Minibinder variants against a RidA family protein

The target is a RidA family protein, possibly a single domain of it. The site is a surface formed mainly by helices and their adjoining loops, and the binder is a 71-residue helical minibinder. All structures and binding effects here are computed rather than measured.

Target sequence: MSTTKAPTLAVVKQDDSSLRVLQPSGWPMPKGYANGISAEGRIVVTGGVIGWDAEEKLAEGFVAQVRQALQNIAAILTEGGARPEHLVRLTWYVVDMDEYLGNLKELGKIYREIFGSHYPAMALVQVVRLVEKAARVEIEATAVVPR

Starting binder: DDDSEYDGLSDEQLINYAKALTNLMKSGIKLGTPEAKDLIAWTMRRARRLAKKNKEAAAALKKLEKEVAKQ

Trial 1 makes A20T on the binder, and predicted affinity increases greatly relative to the start. In the binder's first helix, Ala20 only grazes target Glu113 and Ile114, whereas threonine hydrogen bonds to the backbone of both. Binder Tyr17 also gains a hydrogen bond to target Thr78. A small side chain with a hydroxyl seems well suited to this exposed backbone, and A20T is carried forward.

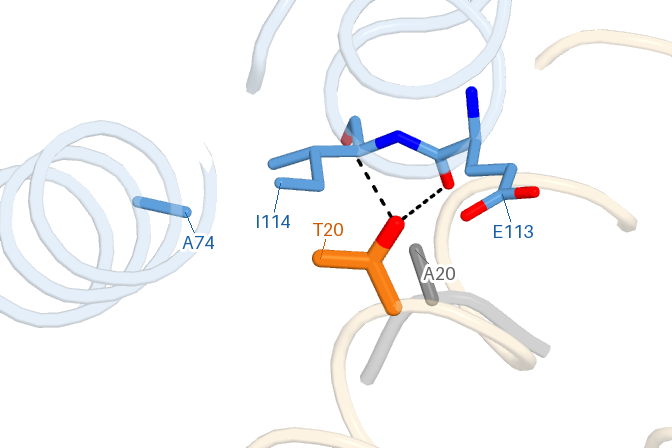
A20T beside target Ala74, Glu113 and Ile114, with the old side chain gray, the new one orange and target residues blue. In every panel, a dashed line is a polar contact in that particular model; the discussion ignores those that don't recur across predictions.

Benchmarked against the best design so far, the G8L and L9M variant of trial 2 ranks lower for predicted binding. Early in the first helix, Gly8 brushes target Gln14 and Asp15, and Leu9 rests against target Glu85. Neither replacement keeps a steady contact, so the new hydrophobic side chains appear to go unused. Both are dropped.

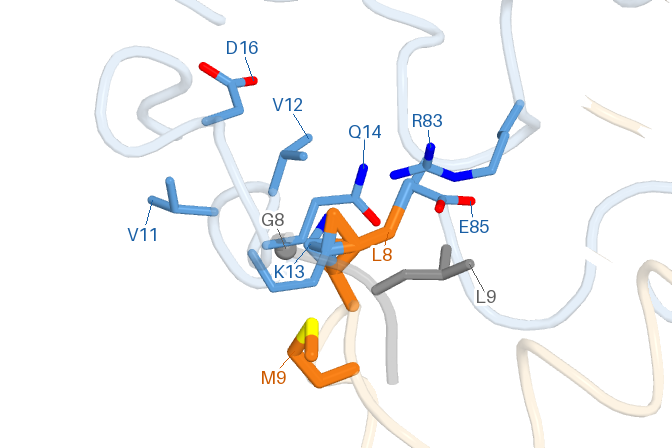
G8L and L9M, with target residues including Gln14, Arg83 and Glu85.

Following L31Y and E35D in trial 3, predicted binding is sharply reduced. In the binder's loop, Leu31 lies against target Ala75, Thr78 and Glu79; tyrosine trades the Ala75 packing for a hydrogen bond to its backbone. In the second helix, Asp35 keeps the contact with target Gly80 and adds a salt bridge to Arg42. However, binder Thr20, Leu24 and Ile29 lose contacts with target Glu113, Gln71 and Ala75, respectively. The new polar contacts may come at the expense of the wider fit, and neither change is kept.

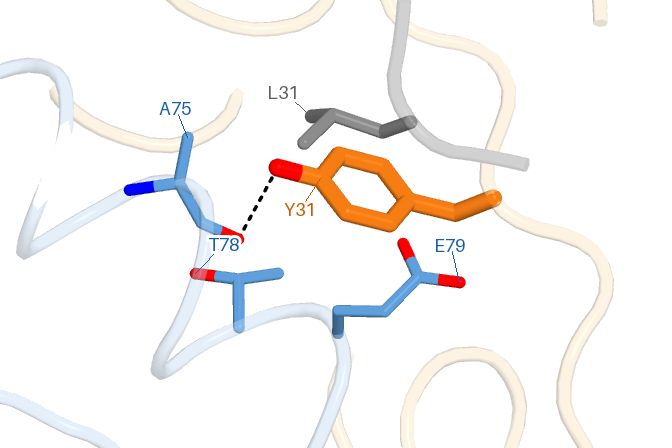
L31Y with target Ala75, Thr78 and Glu79.

In trial 4, L9T with Y17T makes for a much worse predicted binder. Thr9 exchanges packing against target Glu85 for a hydrogen bond to Arg83. Thr17 still touches target Arg83 but lacks tyrosine's contact with Pro84 and hydrogen bond to Thr78. Threonine probably cannot carry its hydroxyl far enough, though the two changes are not separated. Both are discarded.

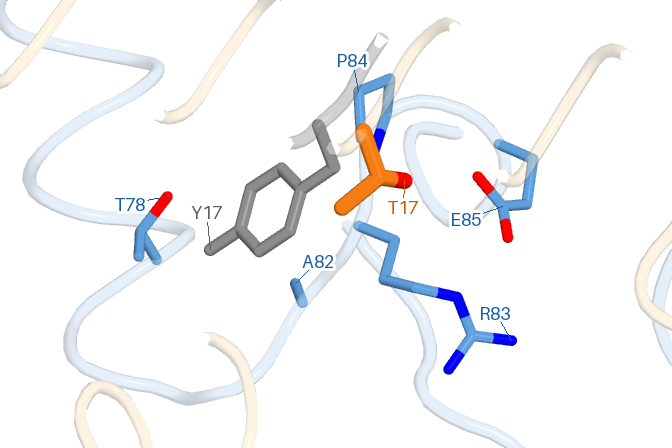
Y17T with target residues including Thr78, Arg83 and Pro84.

Trial 5 puts L31F and A36D on the binder; predicted affinity falls far below the best design so far, and neither stays. The variant cannot be placed reliably, so its contacts are unknown. Ala36, in the second helix, normally sits against target Thr78 and Glu79, where aspartate would plausibly add both crowding and charge repulsion.

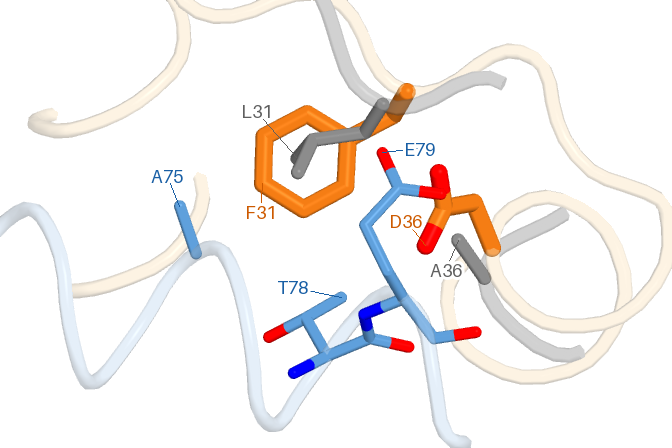
L31F and A36D laid onto the earlier design's pose, with target Ala75, Thr78 and Glu79.

Compared with the best design so far, the G32H variant of trial 6 ranks about equally for predicted binding. This loop position hydrogen bonds to target Glu79 through its backbone, which histidine preserves while adding another bond to the same residue. The addition may be worth little in competition with water, and Gly32 stays.

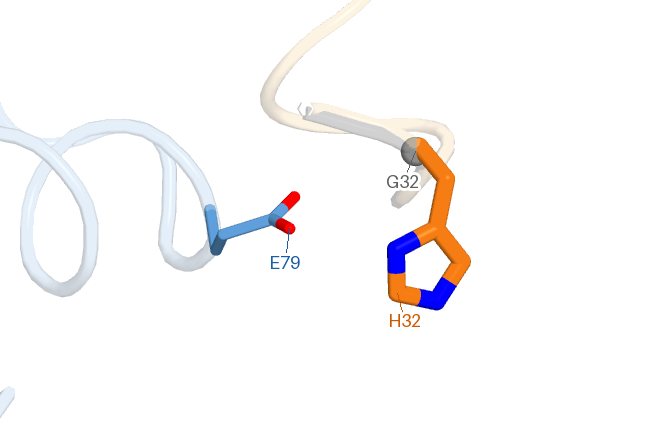
G32H beside target Glu79, with the old binder laid onto the new pose.

Following L9R and T33S in trial 7, predicted binding is enhanced. In the loop, Ser33 retains threonine's hydrogen bonds and packing with target Glu79. Arg9 gives up the contact with target Glu85 and only skims Ser117. The clearest gain is at binder Gln13, which now meets target Gly116 and hydrogen bonds to the backbone of Phe115 and Ser117. The benefit may therefore be indirect, and it cannot be assigned to either change alone. Both are carried forward.

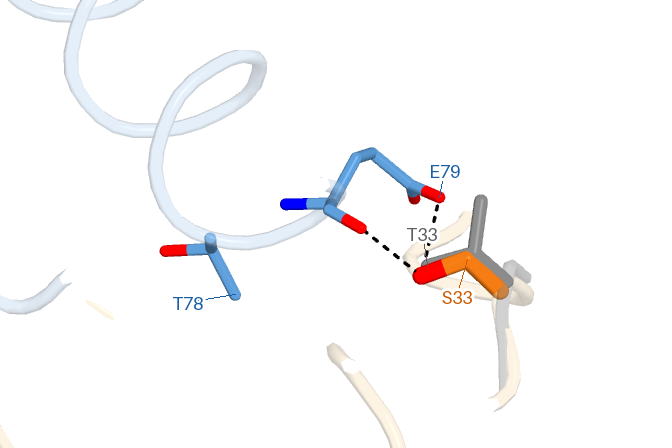
T33S with target Thr78 and Glu79.

In trial 8, Q13S with L39K makes for a far poorer binder in the predictions. Ser13 seems too short for glutamine's bonds to the target's Phe115 to Ser117 stretch and merely brushes His118. In the second helix, Leu39 fits against target Thr78, Gly81 and Arg83; lysine keeps only the Gly81 packing and brings a positive charge close to Arg83. Either change could be costly, and both are dropped.

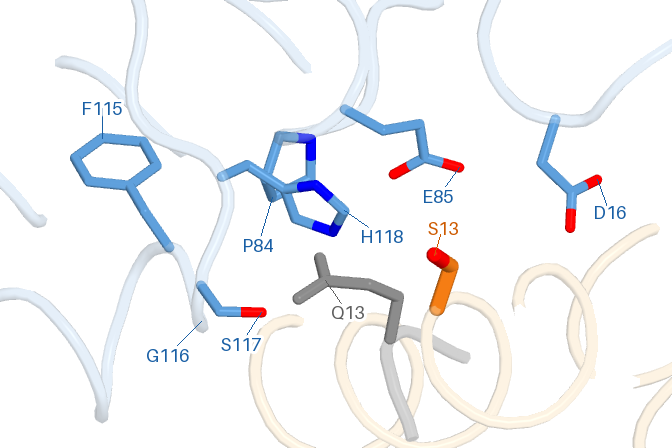
Q13S with target residues including Phe115, Gly116, Ser117 and His118.

Trial 9 introduces R9E and A36N, and computed affinity decreases greatly relative to the best design so far. No dependable bound arrangement emerges to explain this. Arg9 had little target contact to lose, while asparagine may be too large for alanine's place against target Thr78 and Glu79. Neither is retained.

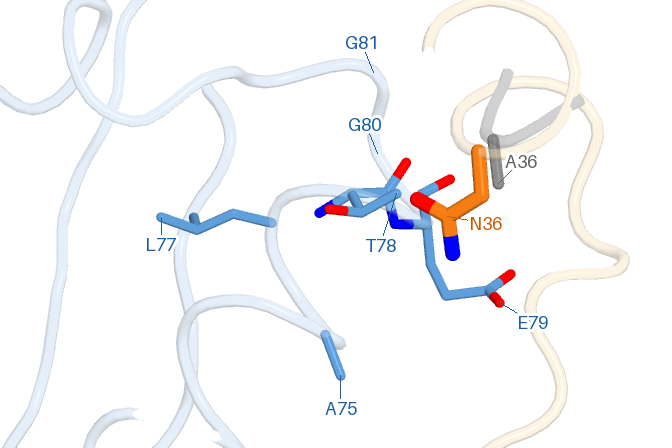
A36N laid onto the earlier design's pose, with target residues including Thr78, Glu79 and Gly80.

Set against the best design so far, the R9E and N16L variant of trial 10 ranks lower for predicted binding. Glu9 puts a negative charge near target Glu85. In the first helix, Leu16 touches target Glu113 and Phe115 but cannot supply asparagine's hydrogen bond to the Glu113 backbone. Binder Thr20 also loses its bond there, and Gln13 loses one to target Ser117. Repulsion and lost hydrogen bonds may both contribute, and the pair is set aside.

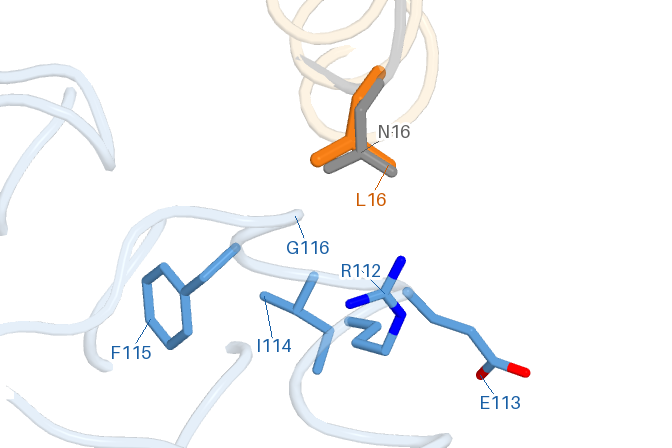
N16L with target Arg112 through Gly116.

Following S33V and A36G in trial 11, modelled binding is greatly reduced, and the binder's placement is too uncertain to read contacts from. Valine lacks the hydroxyl that Ser33 offers target Glu79. Glycine removes the methyl group resting on target Thr78 and Glu79 and may also loosen the helix. Neither change is kept.

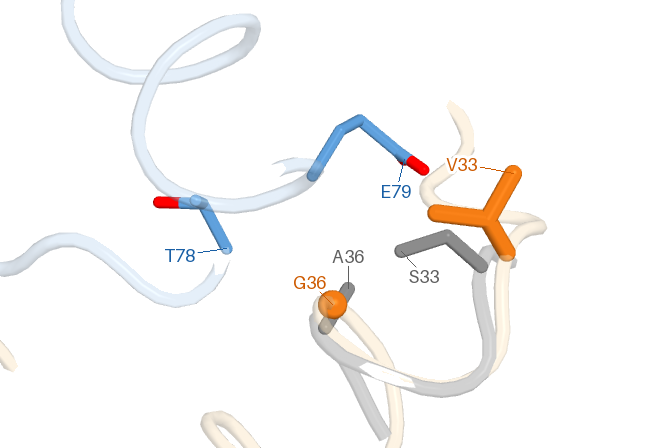
S33V and A36G with target Thr78 and Glu79.

In trial 12, L39S alone makes for a much worse predicted binder. Serine loses target Thr78 and hardly reaches Gly81 and Arg83. On the other helix, binder Gln13 loses its backbone bonds and packing along target Phe115 to Ser117. Leucine's nonpolar bulk and shape thus appear to help seat the whole binder, and Leu39 stays.

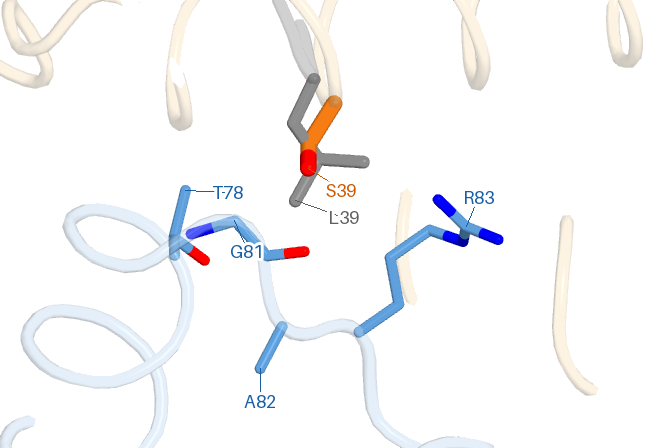
L39S with target Thr78, Gly81, Ala82 and Arg83.

Trial 13 places N23R and K30Y on the binder; predicted affinity roughly matches the best design so far. Asn23 in the first helix has no steady target contact, and arginine only grazes target Glu113. In the loop, Tyr30 skims target Glu79 just as lysine does. Both positions seem peripheral, and the changes are not adopted.

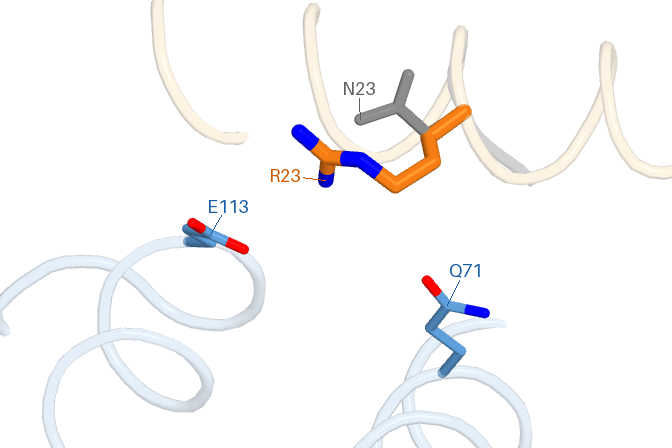
N23R with target Gln71 and Glu113.

Benchmarked against the best design so far, the L39M variant of trial 14 ranks far lower for predicted binding. Methionine holds on to target Gly81 and Arg83 but misses Thr78, and binder Gln13 loses the same contacts as with L39S. Hydrophobicity alone seems insufficient here, with leucine's branched shape probably providing the fit. Leu39 is retained.

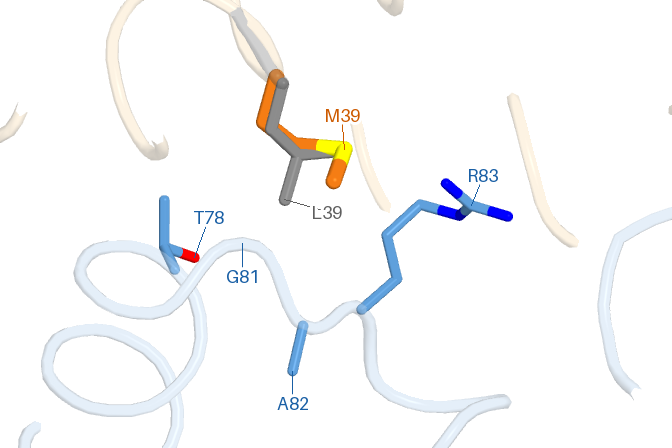
L39M with target Thr78, Gly81, Ala82 and Arg83.

Following N16S and Y17L in trial 15, predicted binding is strongly reduced. Ser16 bonds to the target backbone at Gly116 instead of Glu113. Leu17 leans on target Arg83, giving up tyrosine's bond to Thr78 and contact with Pro84. Binder Leu21 picks up target Thr78, but Gln13 again loses its bonds to the target backbone. The substitute contacts apparently do not compensate, and both changes are dropped.

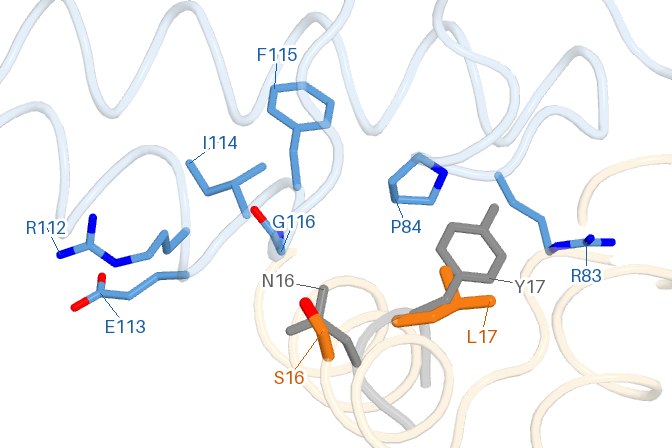
N16S and Y17L with target residues including Arg83, Pro84, Glu113 and Gly116.

In trial 16, L31Y with W42K makes for a far weaker predicted binder. Tyr31 again bonds to the backbone of target Ala75. In the second helix, Trp42 lies against target Arg83, a favorable kind of pairing between an aromatic ring and a cation, whereas lysine makes no lasting contact. The binder shifts, and its Gln13 trades the contacts along target Phe115 to Ser117 for Glu85. Either change could be responsible, and neither is kept.

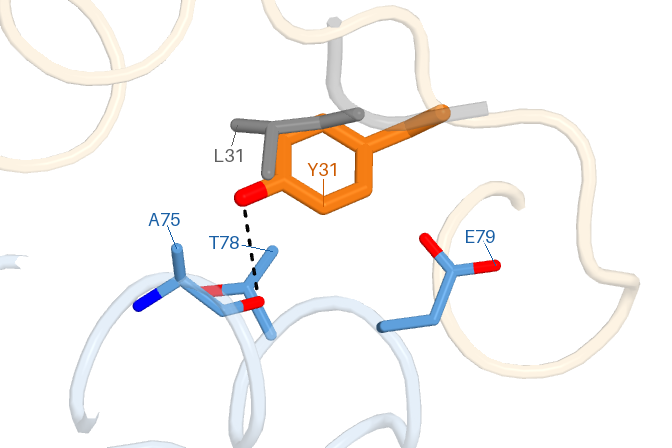
L31Y beside target Ala75, Thr78 and Glu79.

Trial 17 makes E5D on the binder, and predicted affinity is about level with the best design so far. Neither acidic side chain steadily touches the target from this loop near the binder's N-terminus, which likely explains the indifference. Glu5 stays.

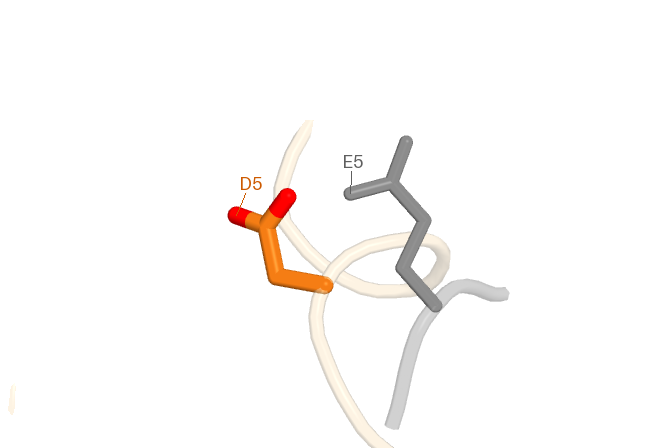
E5D on the binder, with no target residue near enough to be shown.

The best design overall carries L9R, A20T and T33S. It ranks far above the start for predicted binding, and its interface is modelled with confidence.

Final binder: DDDSEYDGRSDEQLINYAKTLTNLMKSGIKLGSPEAKDLIAWTMRRARRLAKKNKEAAAALKKLEKEVAKQ

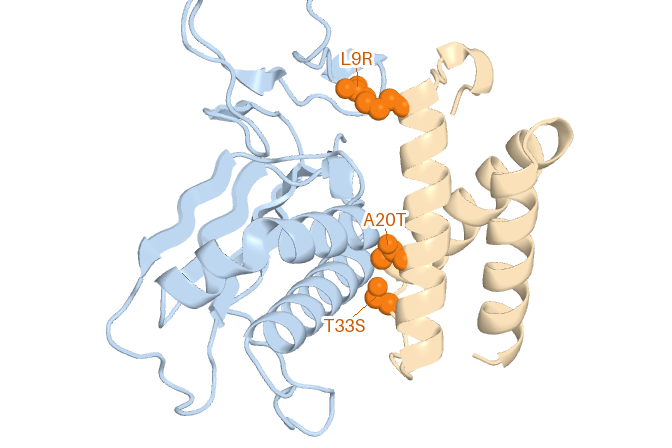
The final complex, with the target pale blue, the binder pale orange and side chains that differ from the start as orange spheres.

Against this target, the predictions favor a first helix whose polar side chains reach the target backbone from Glu113 to Ser117, as binder Gln13, Asn16 and Thr20 do. Binder Tyr17 adds a long aromatic side chain with a hydroxyl for target Thr78. In the binder's loop, the backbone at position 32 and a small hydroxyl residue at 33 hold target Glu79. Along target Ala75 to Arg83, the favored binder residues are Leu31, a compact Ala36, a branched Leu39 and an aromatic Trp42.

The evidence is clearest for Thr20 and Leu39, where single changes isolate the effect; the other side-chain preferences rest on contacts and paired changes. The predictions disfavor shortening the side chains at binder positions 13, 16 and 17, placing aromatics at 31, replacing Ala36 or Leu39, and bringing like charges near target Glu79, Arg83 or Glu85.